Shaping a minibinder against a PIN domain protein

The starting design is a 64-residue helical minibinder that rests its first and third helices against a PIN domain-containing protein from Gammaproteobacteria. All structures and binding effects here are computed, not measured in a laboratory.

Target: MVLIDTHIAVFLHGRQIRKLSSEVKVMLDNNDIVLPEMARFELQYLNEIGRIAETPANIIQFLYTEIGLTVSKTPMSRLVDEGILLPWTRDPFDRLICADAQVQNIPLITHDQKILDNLPQACR

Starting design: RSLKEYWERQGAMGREARAESGGRRPSVELVARLIRRWFGQDASPAYIRRLIRNHEENEAEAAN

Backbone model:
């Protein structure tokens, strides 16, 4: 299993093939692809502020059909317990997304440099 | 389906769009038709305009 962050989900939905390294493309092709619940929540936020025209439901259904994307089932209590231990970010979206990767101990695909610098599971 | 098949189909659709538009920027109407053909999808004009913009950004990055 591998997690993707909110922006990676938008890249995949927007068909931005050149945004991903060849190594990440291989990893995503050989693993179950999972979206954190907090990233699903952030998709709604981006839709509400006009950054994307599509709803989370539309994006997730499309990516489920095309690449088998599912949503993470990690309980919120586990995410909060782990997120408390990640003080290097104060962004609650990033913090709980990173917490999911820590709880499950699986890769997180992200282009966020602060996450890459601080989370051992982060890949670009 | 798989990510590899997704990108391969996207690439094929892009080549057809370029051929039908004579190498120019494809129209929203053309891309809407091709998305239905290649993906079986009824895409909004807003999404299609975003796809066209994203493709142009990808080409600019490849040139650099």
């Amino acid at each position: 299993m591998v997690l993707i962050d909110t922006h990676i989900a938008v890249f995949l939905h927007g068909r931005q093939i050149r945004k991903l390294s060849s190594e990440v493309k291989v990893m995503l092709d050989n693993n179950d692809i999972v979206l954190p619940e907090m990233a699903r929540f952030e998709l709604q936020y981006l839709n509400e502020i006009g950054r994307i025209a599509e709803t989370p439901a539309n994006i997730i259904q499309f990516l489920y059909t095309e690449i088998g994307l599912t949503v993470s089932k990690t309980p919120m209590s586990r995410l909060v317990d782990e997120g408390i231990l990640l003080p290097w970010t104060r962004d609650p979206f990033d913090r709980l997304i990173c917490a999911d990767a820590q709880v499950q101990n699986i890769p997180l695909i992200t282009h966020d440099q602060k996450i890459l610098d601080n989370l051992p599971q982060a890949c670009r | 389906r798989s990510l590899k098949e997704y990108w391969e189909r996207q690439g094929a659709m892009g080549r057809e769009a370029r051929a039908e538009s004579g190498g120019r920027r494809p129209s929203v109407e053309l891309v809407a038709r091709l998305i239905r053909r290649w993906f079986g999808q009824d895409a909004s004009p807003a999404y299609i305009r975003r796809l066209i913009r994203n493709h142009e950004e990808n080409e600019a990055e490849a040139a650099n």

In the binder's first helix, Leu3, Tyr6 and Trp7 meet a largely nonpolar target patch that includes Leu12, Ile17, Leu28, Phe62 and Ile67. The third helix runs along target residues 13 to 19 and also reaches Glu54. Every substitution below is made in the binder, starting from the running best.

Q: Gln10 lies against target Arg15 and hydrogen-bonds to it. What comes of changing glutamine 10 to leucine?

A: The variant is a far better predicted binder and becomes the running best. Leu10 keeps the contact without the hydrogen bond, and binder Tyr6 gains a bond to the target's His13 backbone. Leucine probably suits the nonpolar stretch of the arginine side chain.

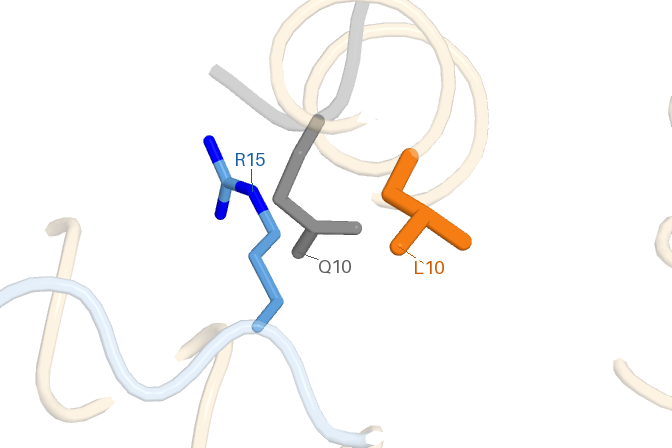
Glutamine 10 to leucine beside target Arg15, with the old side chain gray, the new one orange and the target blue. In every panel, a dashed line is a polar contact in that particular model; the description keeps to bonds found in a majority of the models.

Q: What about tyrosine 6 to methionine, serine 44 to alanine and glutamate 61 to alanine? Tyr6 bonds to the target's Leu12 and His13 backbone and contacts Phe62, Leu63, Glu66 and Ile67. Ser44 grazes target Ala53, and Glu61 forms a salt bridge with target Arg18.

A: The modelled interface deteriorates sharply, leaving no reliable pose. All three remove polar groups, but their effects cannot be separated.

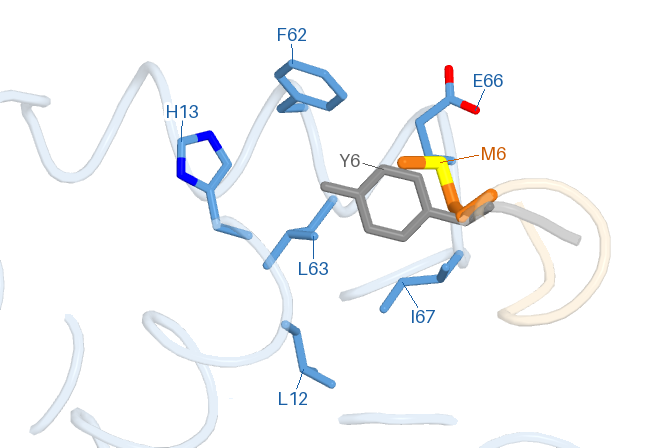
Tyrosine 6 to methionine, overlaid on the earlier pose, near target Leu12, His13, Phe62 and Ile67.

Q: Suppose tyrosine 6 to methionine comes with glycine 14 to methionine and arginine 25 to threonine, two positions without steady target contact?

A: This combination is predicted to boost binding, and all three substitutions carry forward. Met6 loses tyrosine's hydrogen bonds but still contacts target Phe62, Leu63, Glu66 and Ile67, while Met14 and Thr25 make no lasting contact. Methionine is evidently tolerated, which casts suspicion on the previous trial's alanines.

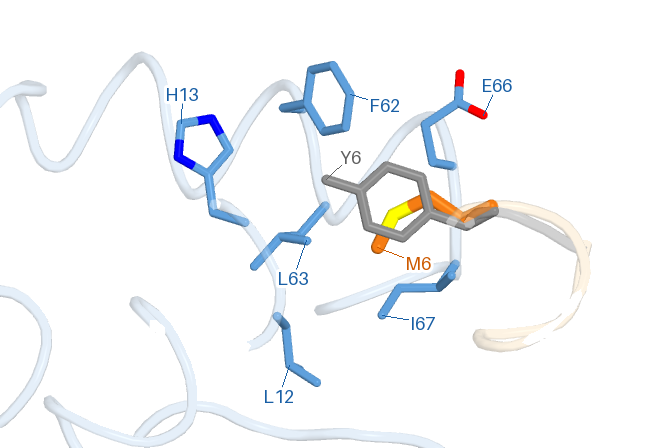
Tyrosine 6 to methionine among target Leu12, His13, Phe62, Leu63, Glu66 and Ile67.

Q: Gln41 contacts target Phe62, Ser44 now bonds to target Ala53 and Glu54, and Tyr47 bonds to the target's His13 backbone. How do glutamine 41 to aspartate, serine 44 to methionine and tyrosine 47 to leucine fare?

A: They give a much poorer predicted binder with no dependable placement. Losing both hydroxyls may loosen this polar edge.

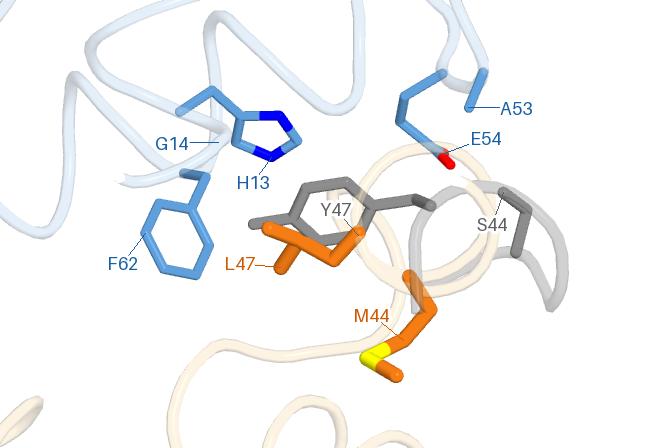
Tyrosine 47 to leucine and serine 44 to methionine, overlaid on the earlier pose, near target His13, Ala53 and Glu54.

Q: What follows from glutamate 5 to alanine, methionine 6 to phenylalanine and alanine 43 to proline? Glu5 has no steady contact, Met6 occupies the patch around target Phe62, and Ala43 brushes target Glu54.

A: The modelled interface improves, making this the running best. Phe6 keeps methionine's partners, Ala5 and Pro43 add no contacts, and binder Arg1 shifts toward target Tyr64, Ile67 and Gly68. A ring may fill the patch better, or proline may stiffen the loop.

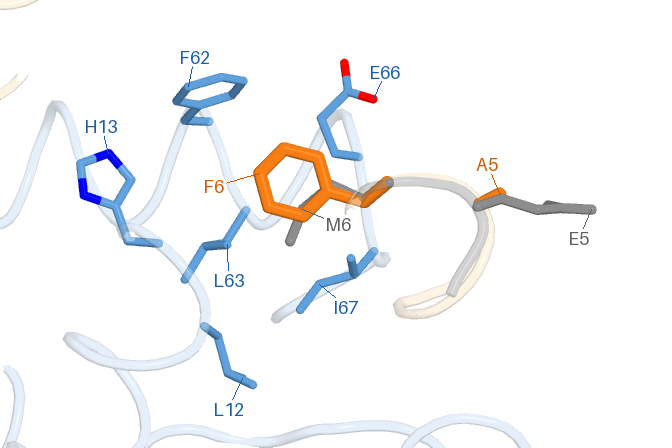
Methionine 6 to phenylalanine and glutamate 5 to alanine, with target Phe62, Leu63, Glu66 and Ile67.

Q: Gly11 and Pro43 just reach target Arg15 and Glu54 respectively, and Ile52 has no steady contact. What do glycine 11 to serine, proline 43 to leucine and isoleucine 52 to glutamine do?

A: They are predicted to diminish binding greatly. Yet Ser11 bonds to target Arg15, and Leu43 meets target His13, Glu54 and Phe62. Binder Phe6 loses target Leu63, but the contacts do not clearly explain the decline.

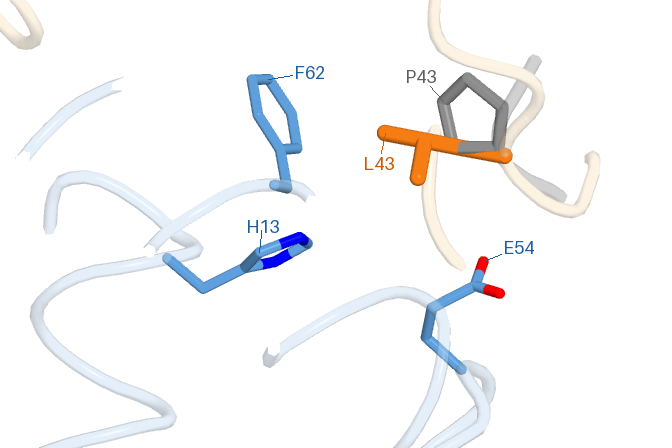
Proline 43 to leucine beside target His13, Glu54 and Phe62.

Q: And arginine 1 to tyrosine, tryptophan 7 to glutamine and leucine 10 to glutamate? Arg1 lies along target residues 64 to 68, Trp7 contacts target Leu12, Arg15, Ile17 and Leu20, and Leu10 rests on that same arginine.

A: The result is a far poorer predicted binder that finds no convincing pose. Polar side chains at 7 and 10 plausibly undo nonpolar packing.

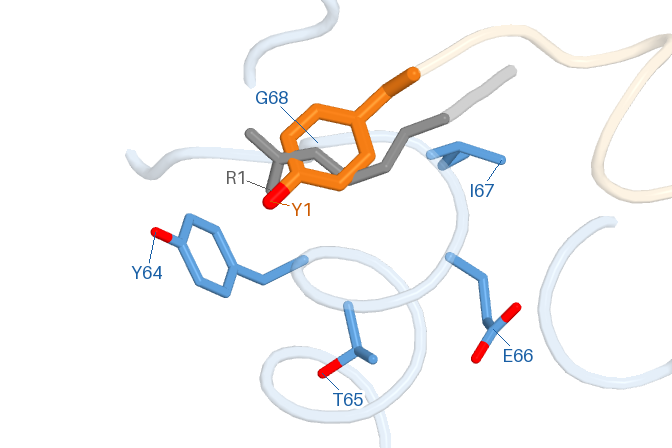
Arginine 1 to tyrosine near target Tyr64, Thr65, Glu66, Ile67 and Gly68.

Q: What if arginine 1 to tyrosine accompanies leucine 3 to lysine and alanine 46 to serine? Leu3 nestles against target Leu12 and Leu28, and Ala46 skims target Ala53.

A: The modelled interface deteriorates severely, and the placement is uncertain. A charge among leucines is a likely cost, though losing Arg1 may also matter.

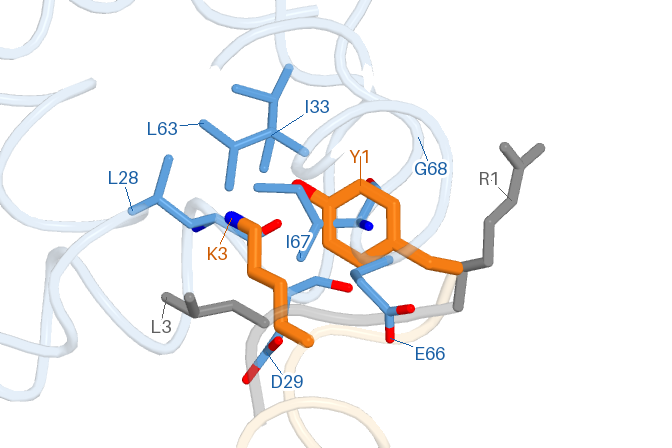
Arginine 1 to tyrosine and leucine 3 to lysine, overlaid on the earlier pose, near target Leu28, Asp29 and Ile67.

Q: How do leucine 3 to phenylalanine, phenylalanine 6 to tryptophan and glutamate 61 to aspartate compare? Leu3 and Phe6 sit on the nonpolar patch, while Glu61 pairs with target Arg18.

A: They are predicted to diminish binding heavily, and no trustworthy pose emerges. Larger rings may crowd the patch, and aspartate may be too short for the salt bridge.

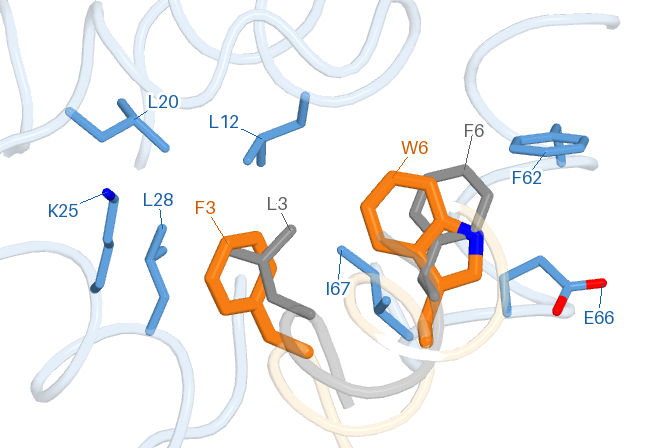
Leucine 3 to phenylalanine and phenylalanine 6 to tryptophan, with target Leu12, Leu28, Phe62 and Ile67.

Q: Arg1 bonds to the target backbone at Tyr64, Tyr47 at His13, and Asn54 at Gly14. What happens with arginine 1 to glutamate, tyrosine 47 to asparagine and asparagine 54 to phenylalanine?

A: This is a much poorer predicted binder, without a settled pose. Those bonds are probably lost, and Glu1 may repel target Glu66.

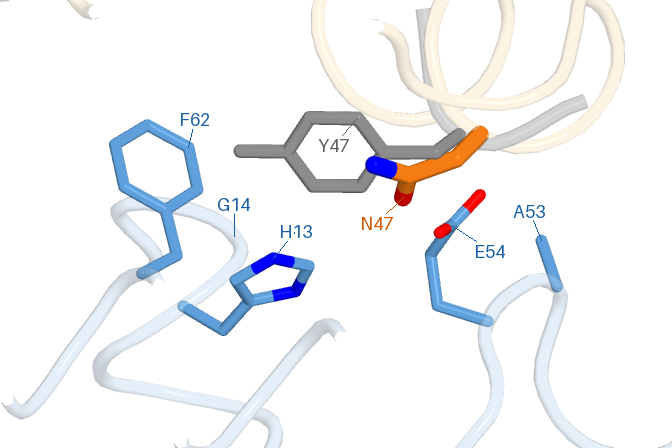
Tyrosine 47 to asparagine, overlaid on the earlier pose, near target His13, Glu54 and Phe62.

Q: What of phenylalanine 6 to tyrosine, tryptophan 7 to tyrosine and glutamine 41 to arginine? Phe6 and Gln41 both touch target Phe62, Gln41 bonds to target Gln61, and Trp7 bonds to the target's Leu12 backbone.

A: The modelled interface deteriorates greatly. Tyr6 regains its backbone bonds and Arg41 reaches target Thr65, but Tyr7 loses target Leu12 and Leu20. Since earlier designs accommodate Tyr6, the other substitutions are likelier causes.

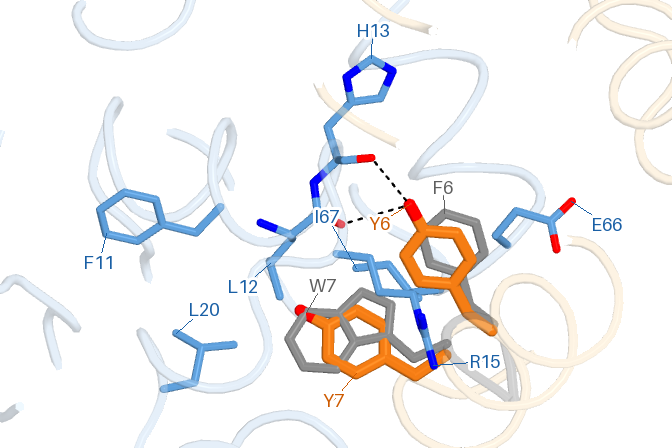
Phenylalanine 6 and tryptophan 7 each changed to tyrosine, near target Leu12, His13, Arg15 and Leu20.

Q: Leu10 contacts target Arg15, Ser44 bonds to target Ala53 and Glu54, and Glu61 pairs with target Arg18. Where do leucine 10 to isoleucine, serine 44 to asparagine and glutamate 61 to arginine lead?

A: To a far poorer predicted binder. Ile10 keeps its contact, but Asn44 loses the bonds to target Glu54, and Arg61 probably repels target Arg18.

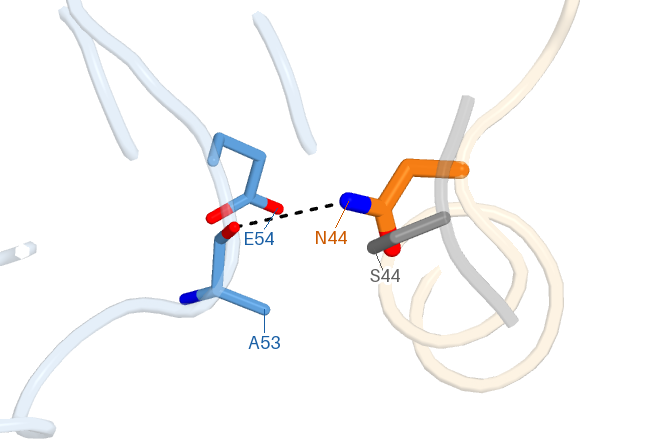
Serine 44 to asparagine beside target Ala53 and Glu54.

Q: What about tryptophan 7 to methionine, arginine 9 to leucine and glutamate 61 to threonine? Trp7 spans target Leu12 to Leu20, Arg9 grazes target Glu66, and Glu61 holds its salt bridge.

A: Together they are predicted to diminish binding substantially. Met7 loses target Leu20 and the bond to Leu12, Leu9 has no steady partner, and Thr61 scarcely reaches target Arg18. The lost ring and charge pair may both contribute.

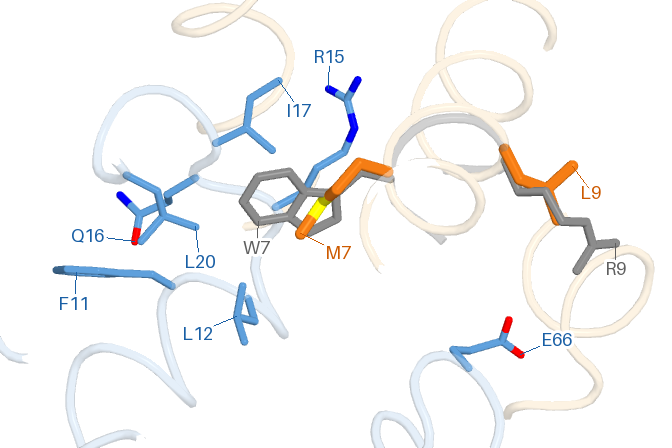
Tryptophan 7 to methionine and arginine 9 to leucine, with target Leu12, Ile17, Leu20 and Glu66.

Q: Phe6 and Trp7 cover the nonpolar patch, and Gln41 bonds to target Gln61. How do phenylalanine 6 to glutamate, tryptophan 7 to phenylalanine and glutamine 41 to asparagine fare?

A: The modelled interface deteriorates drastically, with no credible pose. Glu6 would put a negative charge among nonpolar residues and beside target Glu66, a likely penalty.

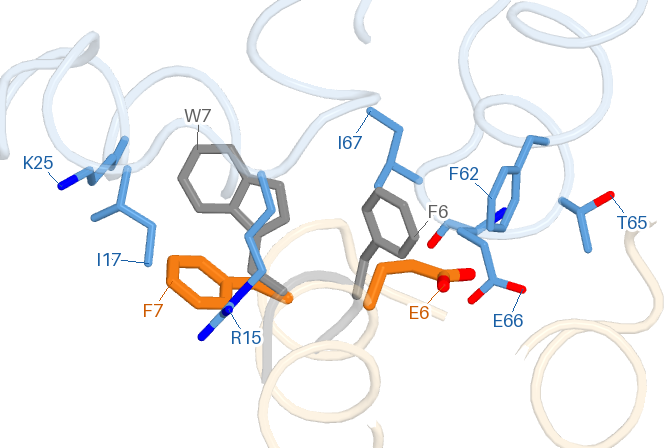
Tryptophan 7 to phenylalanine and phenylalanine 6 to glutamate, overlaid on the earlier pose, near target Ile17, Phe62 and Glu66.

Q: Arg50 lightly brushes target Arg51 and Ile52. What does arginine 50 to serine do?

A: Predicted binding is essentially unchanged, and the running best stands. Ser50 makes no steady contact, suggesting that this position contributes little.

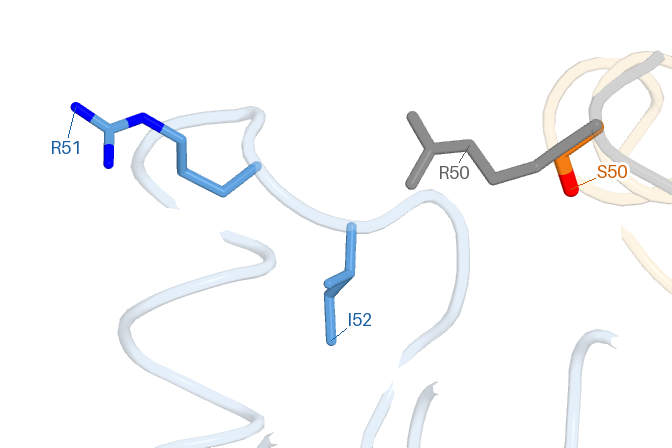
Arginine 50 to serine near target Arg51 and Ile52.

Q: And phenylalanine 6 to tyrosine, leucine 10 to isoleucine and asparagine 54 to methionine? Phe6 lies by target Phe62, Leu10 by target Arg15, and Asn54 bonds to the target's Gly14 backbone.

A: The variant is a much poorer predicted binder whose placement is unresolved. Methionine cannot replace asparagine's side-chain bond, and isoleucine may suit the helix less well.

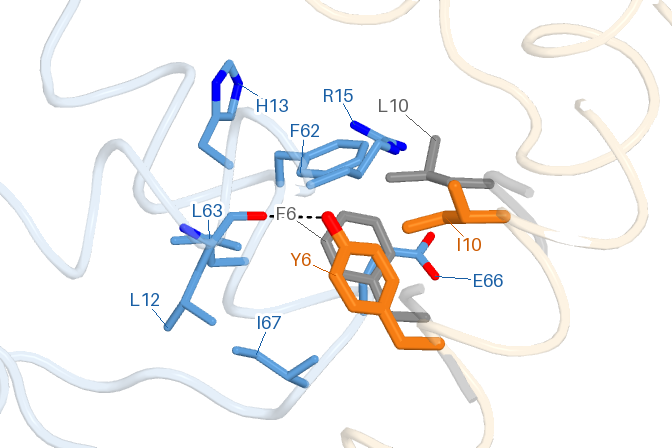
Phenylalanine 6 to tyrosine and leucine 10 to isoleucine, near target His13, Arg15 and Phe62.

The overall best comes from the fifth trial and carries Ala5, Phe6, Leu10, Met14, Thr25 and Pro43. It is a far better predicted binder than the start, with a confidently modelled interface.

Final design: RSLKAFWERLGAMMREARAESGGRTPSVELVARLIRRWFGQDPSPAYIRRLIRNHEENEAEAAN

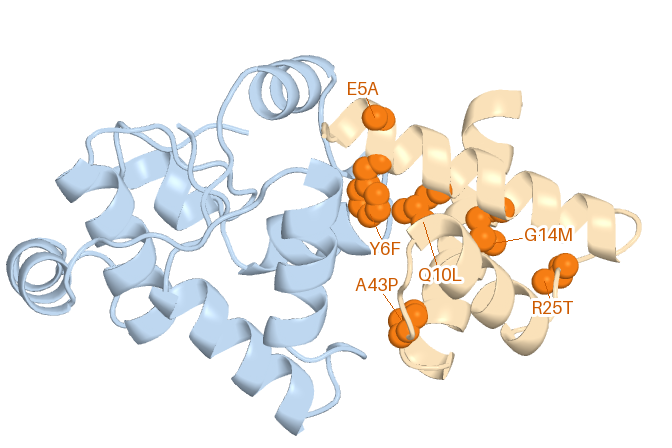
The final complex, with the target pale blue, the binder pale orange and side chains that differ from the start as orange spheres.

Against this target, the predictions favor a nonpolar face on the binder's first helix: Leu3 against target Leu12 and Leu28, Phe6 against Phe62 and Ile67, Trp7 reaching Leu12 and Leu20, and Leu10 on Arg15. Only leucine at 10 has its gain isolated, so the other preferences are inferences.

Around that face, they favor keeping binder Arg1, Gln41, Ser44, Tyr47 and Asn54 as hydrogen-bonding partners, and Glu61 opposite target Arg18. They disfavor charges in the nonpolar patch, extra bulk at 3 and 6 together, smaller replacements for Trp7, and like charges placed face to face.